Designing a nanobody against an archaeal PIN domain protein

The target is a PIN domain-containing protein from Archaea: MSDNIFDSSAIINCIKAGKADKLLGQYTIELTKFEIGNYIWKRRSGLTEEECLKILRSILVLIESMNLLQVNFEEVMMIALKENITFYDASYLQAAIQYKLKLVTDDLKLYGVACKYVKSLRSLNL

The starting nanobody, numbered sequentially along its chain: QVQLVESGGGSVQAGGSLRLSCAASGYTDSIEYIAWFRQAPGKGDERVAVIMTKSGSTNYADSVKGRFTISQDNAKNTVYLQMNSLKPEDTALYYCASGYLDDRRRMLYNWGQGTQVTVSS

This is the structural model for those sequences.
């Protein structure tokens, strides 16, 4: 259909919804790996080290089956300052703009800002 | 839990073929994907191929595109790796791994013991 870039929120929600196949061959950025790692770390209560590592490995397999794009850091900063969003959120938006991709995000602030620039979707609508 | 058992490894001359099998058991209906990895001596793990078991969509490492094919037989809960045009650099321990969902929708992960593939020149 069309090419999508996913942020970490959309990736997590696709996985939870049993829609991991929507990720294969699509796009994200390297930052996603760090955000996923931190997501698991924040939810570590009640999990063993082995369980955390297994969850991480399972998701990294999916992310590494996606296309990891580079961002233009100066353009990321300009977007972050102009739109008053985090540098991290602006990285996904800058990549979507540069590579002419739709952005899939479940972060409502990023979604609202991104619609000014690119076609934007929520994971629910995939 | 999902348990995985590989088979089909062995020795072959360069240019030859092998077919590996990855038999899954346990909570197989919850499997989202099965991937083949290989570990060559002195190297880290390389993801060779992945199949999304519900859709059949596949993805391959560049090093094996056109030579390896991943496929599935859902009636047997088995994923295969057909390896053609084998090269000495394909020599490695091959293992399969699965990402699968639990009843809390967390993606869990398991892998098998592996099967050795040796390609001689």
């Amino acid at each position: 259909m069309s090419d999508n870039i996913f942020d970490s929120s959309a990736i997590i929600n696709c996985i939870k919804a049993g829609k991991a196949d929507k990720l294969l061959g699509q796009y994200t950025i390297e930052l996603t790996k760090f955000e996923i790692g931190n997501y698991i770390w924040k939810r570590r209560s009640g999990l063993t080290e082995e369980e955390c590592l297994k969850i991480l490995r399972s998701i990294l397999v999916l992310i590494e089956s996606m296309n990891l794009l580079q961002v233009n850091f100066e353009e990321v900063m300009m977007i972050a300052l102009k739109e008053n969003i985090t540098f991290y959120d602006a990285s996904y938006l800058q990549a979507a703009i540069q590579y002419k991709l739709k952005l899939v995000t479940d972060d409502l602030k990023l979604y609202g800002v991104a619609c000014k620039y690119v076609k934007s979707l929520r994971s629910l609508n995939l | 839990q999902v348990q995985l058992v590989e088979s089909g490894g062995g020795s072959v001359q360069a240019g030859g073929s092998l077919r590996l099998s990855c038999a899954a058991s346990g909570y197989t209906d919850s499997i989202e994907y099965i991937a083949w990895f290989r570990q060559a001596p002195g190297k880290g793990d390389e993801r060779v191929a992945v199949i999304m078991t519900k859709s059949g969509s596949t993805n391959y490492a560049d090093s094996v595109k056109g030579r390896f094919t991943i496929s599935q037989d859902n009636a047997k809960n088995t994923v295969y790796l057909q390896m053609n045009s084998l090269k000495p650099e394909d020599t490695a321990l091959y293992y399969c791994a699965s990402g699968y969902l639990d009843d809390r929708r967390r993606m869990l992960y398991n892998w098998g013991q592996g099967t050795q593939v040796t390609v001689s020149s």

Every structure and binding outcome here comes from computation rather than experiment.

Can you tell me whether N59D+Y109F improves this binder's affinity? Yes, predicted affinity improves. In CDR2, Asp59 gives up asparagine's contact with target Leu24 but gains a hydrogen bond to Ser65. In CDR3, Phe109 keeps tyrosine's contacts with target Lys54, Arg57 and Ser58 and adds Val61, a fitting neighbour for a nonpolar ring. Either replacement could be responsible, and both enter the parent sequence, the best design so far.

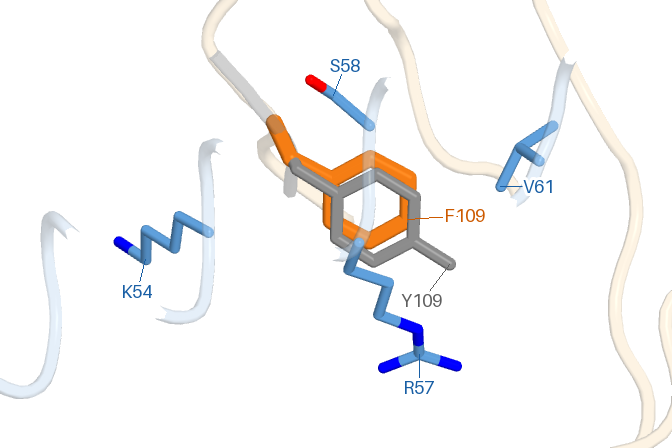
Y109F beside target Lys54, Arg57, Ser58 and Val61, with the old side chain gray, the new one orange and target residues blue. Throughout, dashed lines are the polar contacts of just the one model drawn; only those that persist from model to model count as bonds in the text.

Would you keep the S57Y+R105E+L108T+F109G candidate or drop it? Drop it; modelled binding suffers badly. No reliable pose emerges, so we can only infer why. Glycine removes the ring lying along the target helix, and glutamate reverses the charge of an arginine that bonds to the backbone of target Lys16.

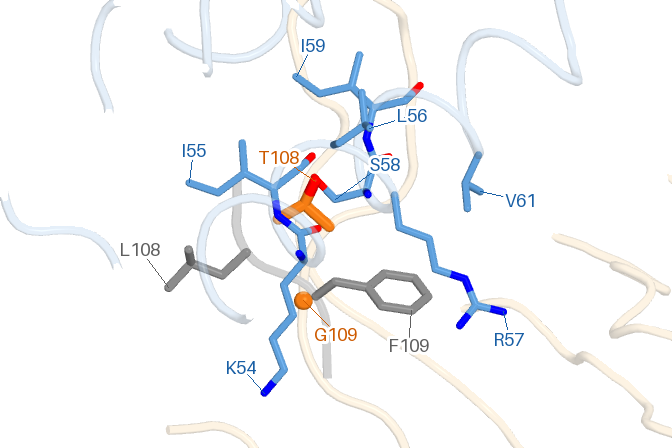
F109G and L108T laid onto the parent's pose, beside target Lys54 through Ile59 and Val61.

Does Y33L+S55V+L108F+N110D strengthen binding? No, predicted binding gets far weaker, and the binder's placement becomes uncertain. In the parent sequence, Tyr33 of CDR1 rests against target Ser58, Val61 and Leu62 and hydrogen-bonds to the Ser58 backbone. Leucine cannot make that bond, though the other replacements may also hurt.

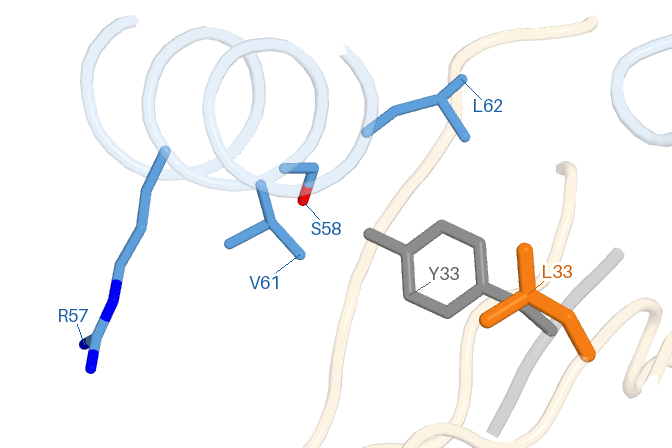
Y33L beside target Ser58, Val61 and Leu62.

Could you say whether S57R+D59T improves affinity? No, computed affinity drops. The binder's new Arg57 bonds to the backbones of target Asp21 and Leu24, but Thr59 loses the bond to target Ser65. Framework Arg47 trades its bonds to target Val61 and Ser65 for the Glu64 backbone, and binder Trp111 leaves target Lys54. The losses apparently outweigh the gains.

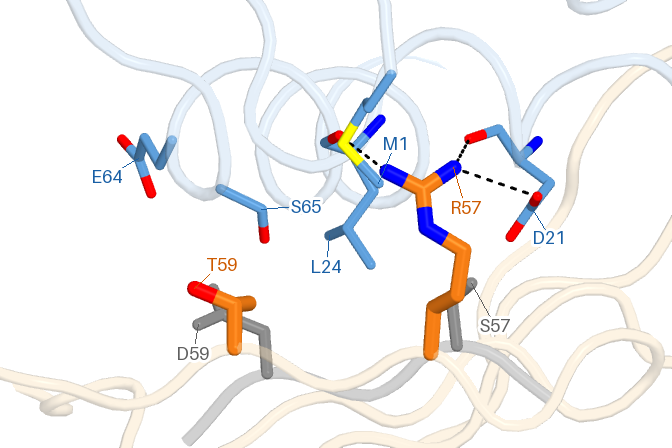
S57R and D59T beside target Asp21, Leu24, Glu64 and Ser65.

Is Y33H+S55L+R106L+F109N one to keep or drop? Drop it; binding is expected to suffer greatly. There is no dependable structure to inspect, but exchanging binder Tyr33 and Phe109 for smaller, polar residues plausibly removes much of the packing around target Ser58 and Val61.

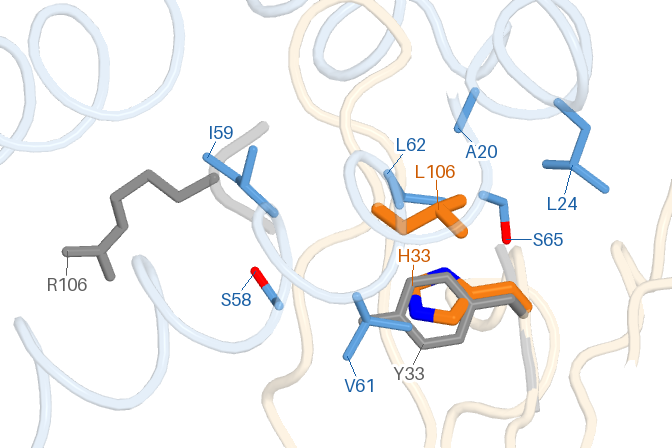
Y33H and R106L laid onto the parent's pose, with target Ser58, Val61 and Leu62.

Does Y33F+D59M+L108Q+F109K make the binder hold more tightly? No, modelled binding is far weaker, with no trustworthy pose. Phe33 lacks the hydroxyl for bonding to target Ser58, Met59 is a poor partner for target Ser65, and Lys109 would bring positive charge near target Lys54 and Arg57. Any of these could contribute.

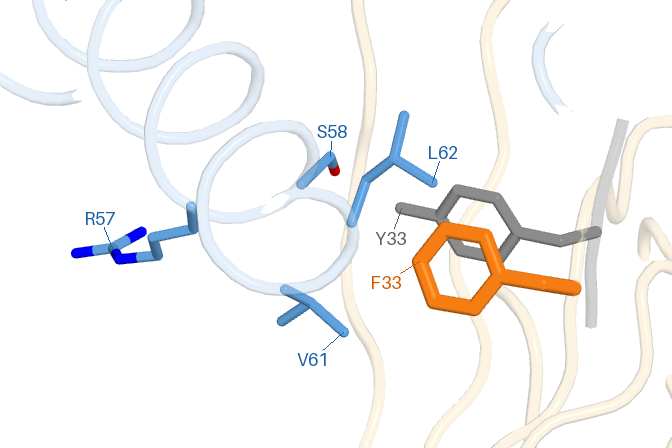
Y33F beside target Ser58, Val61 and Leu62.

Would you expect L101S+F109W to improve affinity? No, predicted affinity drops sharply, and the complex cannot be modelled with confidence. Tryptophan may be too bulky for the space binder Phe109 occupies, or serine may sacrifice the nonpolar contact between binder Leu101 and target Ile15.

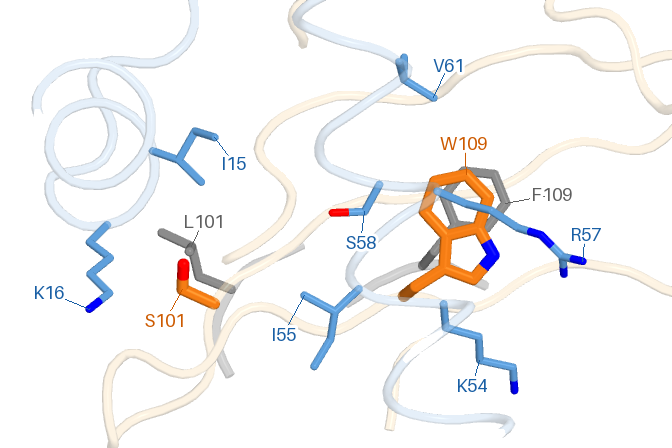
F109W and L101S with target Ile15, Lys54, Arg57 and Ser58.

Should we keep L101E+R105Y or drop it? Drop it; computed binding suffers heavily. Glu101 loses leucine's contact with target Ile15, and Tyr105 loses arginine's packing and backbone bond at target Lys16. Binder Arg106 now meets target Leu47, and Phe109 gains a backbone bond with target Lys54, but these seem poor compensation for detaching part of CDR3.

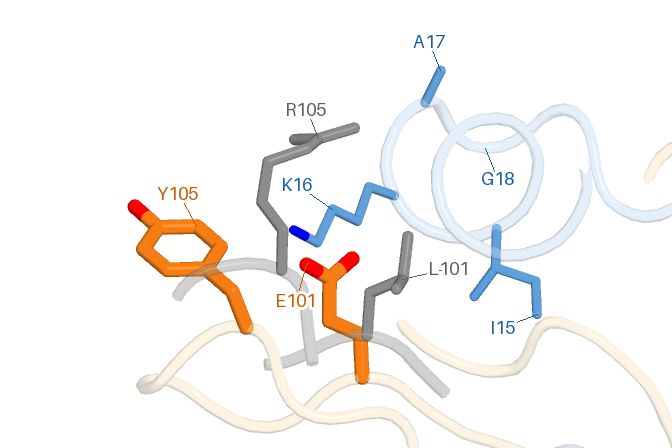
R105Y and L101E beside target Ile15 through Gly18.

Does E32L+S57K strengthen binding? Yes, it strengthens predicted binding. Where binder Ser57 only brushes target Leu24, the longer lysine bonds to the backbone of target Asp21. Leu32 merely grazes target Ile15 and Gly18, whereas glutamate sits against Gly18. Binder Arg105 loosens from target Lys16, and Met107 loses its bond to target Ser58 and contact with Leu62. A better charge match near acidic Asp21 may explain the net gain. Both replacements join the parent sequence.

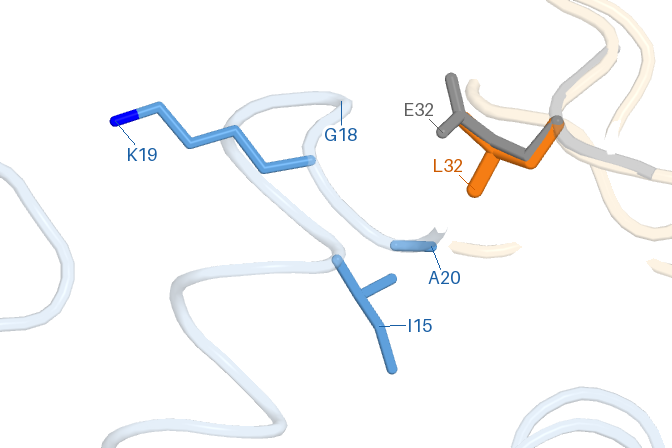
E32L beside target Ile15 and Gly18.

Can you judge whether Y33F+R105G improves affinity? No, modelled affinity drops steeply. Phe33 retains the ring's packing but loses the bond to the backbone of target Ser58, although the backbone of binder Leu108 gains a bond to that serine. Binder Lys57 also loses its bond to target Asp21. Gly105, like the arginine, hardly meets target Lys16. The missing hydroxyl is the natural suspect, but glycine could also loosen the loop.

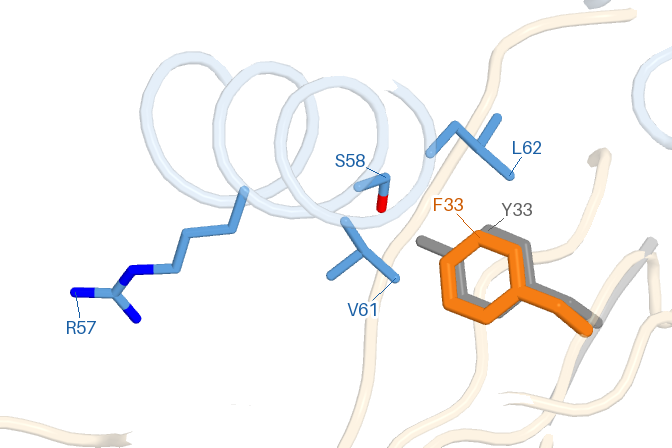
Y33F with target Arg57, Ser58, Val61 and Leu62.

Would you keep or discard A35N+T58F+R105Y+F109L? Discard it; predicted binding suffers badly. Leu109 holds on to target Ser58 but not Lys54 or Arg57. Framework Arg47 loses its bonds to target Val61 and Ser65, as does framework Tyr95 to target Arg57. The other replaced positions have little contact before or after, so the lost ring may be what unsettles the interface.

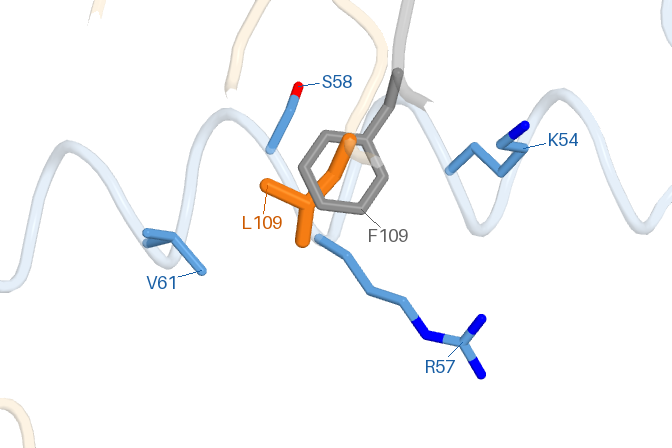
F109L beside target Lys54, Arg57 and Ser58.

Does R105L+L108H strengthen binding? No, computed binding stays about the same. Old and new side chains alike only skim target Lys16 and Ser58, which probably explains the tolerance. Binder Lys57 settles against target Asp21 without evident benefit, and the parent sequence stands.

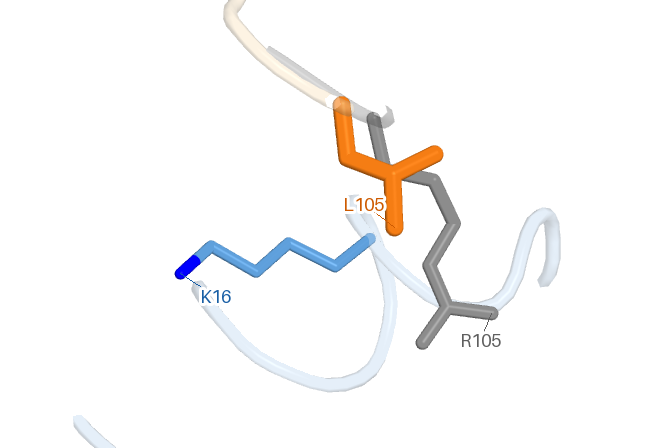
R105L beside target Lys16.

Could you tell me whether D59N+D103E+R105K+F109M improves affinity? No, predicted affinity falls a long way. Asn59 still touches target Ser65 but no longer bonds to it, Met109 loses target Lys54, and binder Arg47 leaves target Glu64. Binder positions 103 and 105 remain peripheral. New contacts from binder Met107 and Leu108 apparently cannot make up the difference.

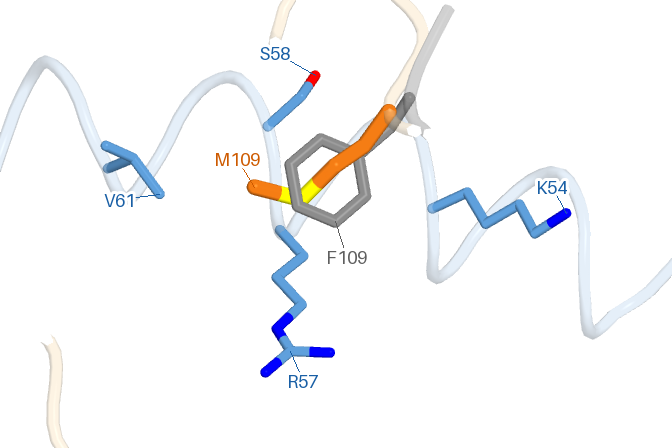
F109M beside target Lys54, Arg57 and Ser58.

Do we keep the L32A+Y33N candidate or drop it? Drop it; modelled binding suffers severely, and no convincing pose remains. Since binder Leu32 makes only glancing contact, losing the ring and hydroxyl of Tyr33 is the likelier cause.

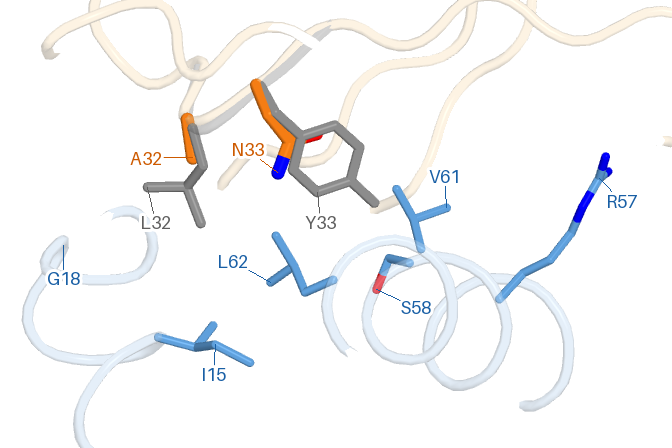
Y33N and L32A laid onto the parent's pose, with target Ile15, Gly18, Ser58, Val61 and Leu62.

Does M52F+G99M+D103E+L108R strengthen binding? Yes, predicted binding is stronger. Phe52 covers the same target residues as methionine: Ala20, Asp21, Leu24 and Leu62. Met99 reaches target Ile15, Ser58 and Leu62, a largely nonpolar patch where glycine offers no steady contact. Arg108 exchanges a faint touch on target Ser58 for a salt bridge with Glu51, while binder Glu103 stays unengaged. At target Asp21, binder Ser55 gains a hydrogen bond and Lys57 swaps its backbone bond for a salt bridge, though binder Met107 leaves target Ser58. Filling space and pairing charges probably both help, and all four replacements are kept.

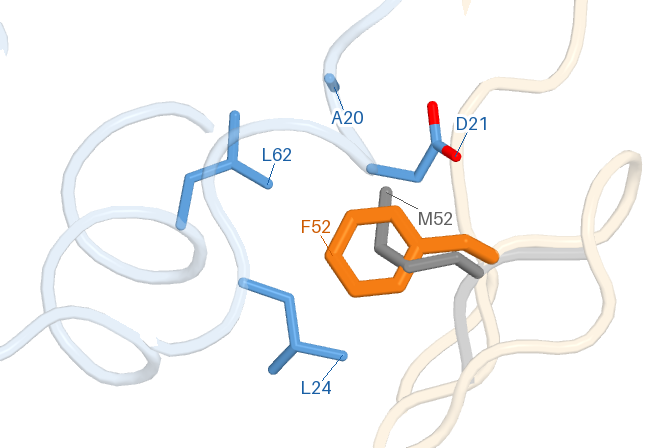
M52F beside target Ala20, Asp21, Leu24 and Leu62.

The best design overall carries E32L+M52F+S57K+N59D+G99M+D103E+L108R+Y109F. It has a confidently modelled interface and is predicted to bind far better than the start.

Its sequence is: QVQLVESGGGSVQAGGSLRLSCAASGYTDSILYIAWFRQAPGKGDERVAVIFTKSGKTDYADSVKGRFTISQDNAKNTVYLQMNSLKPEDTALYYCASMYLDERRRMRFNWGQGTQVTVSS

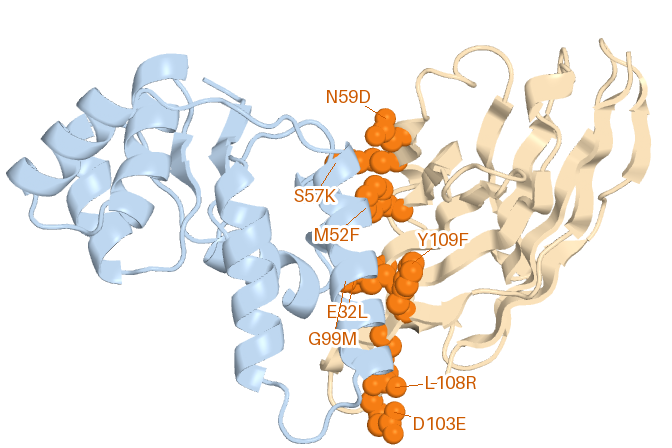
The final complex, with the target pale blue, the binder pale orange and side chains that differ from the start as orange spheres.

So what does this target want? The predictions favor aromatic packing along its helix from Lys54 to Leu62, supplied by binder Tyr33, with its backbone-bonding hydroxyl, and Phe109. They favor nonpolar side chains such as binder Phe52 and Met99 around target Ile15, Leu24 and Leu62, with leucine retained at binder position 101. Around that core they favor matched polar partners: binder Lys57 and Ser55 for target Asp21, binder Arg108 for target Glu51, and binder Asp59 for target Ser65. The framework takes part too, with Arg47 bonding to target Val61 and Ser65, and Asp45 and Tyr95 holding target Arg57.

Binder positions 105 and 108 appear tolerant when they only skim the surface. The predictions argue against replacing Tyr33, Phe109 or Leu101, or giving up the Asp59 hydrogen bond, though every candidate combines replacements, so each single-position preference remains an inference.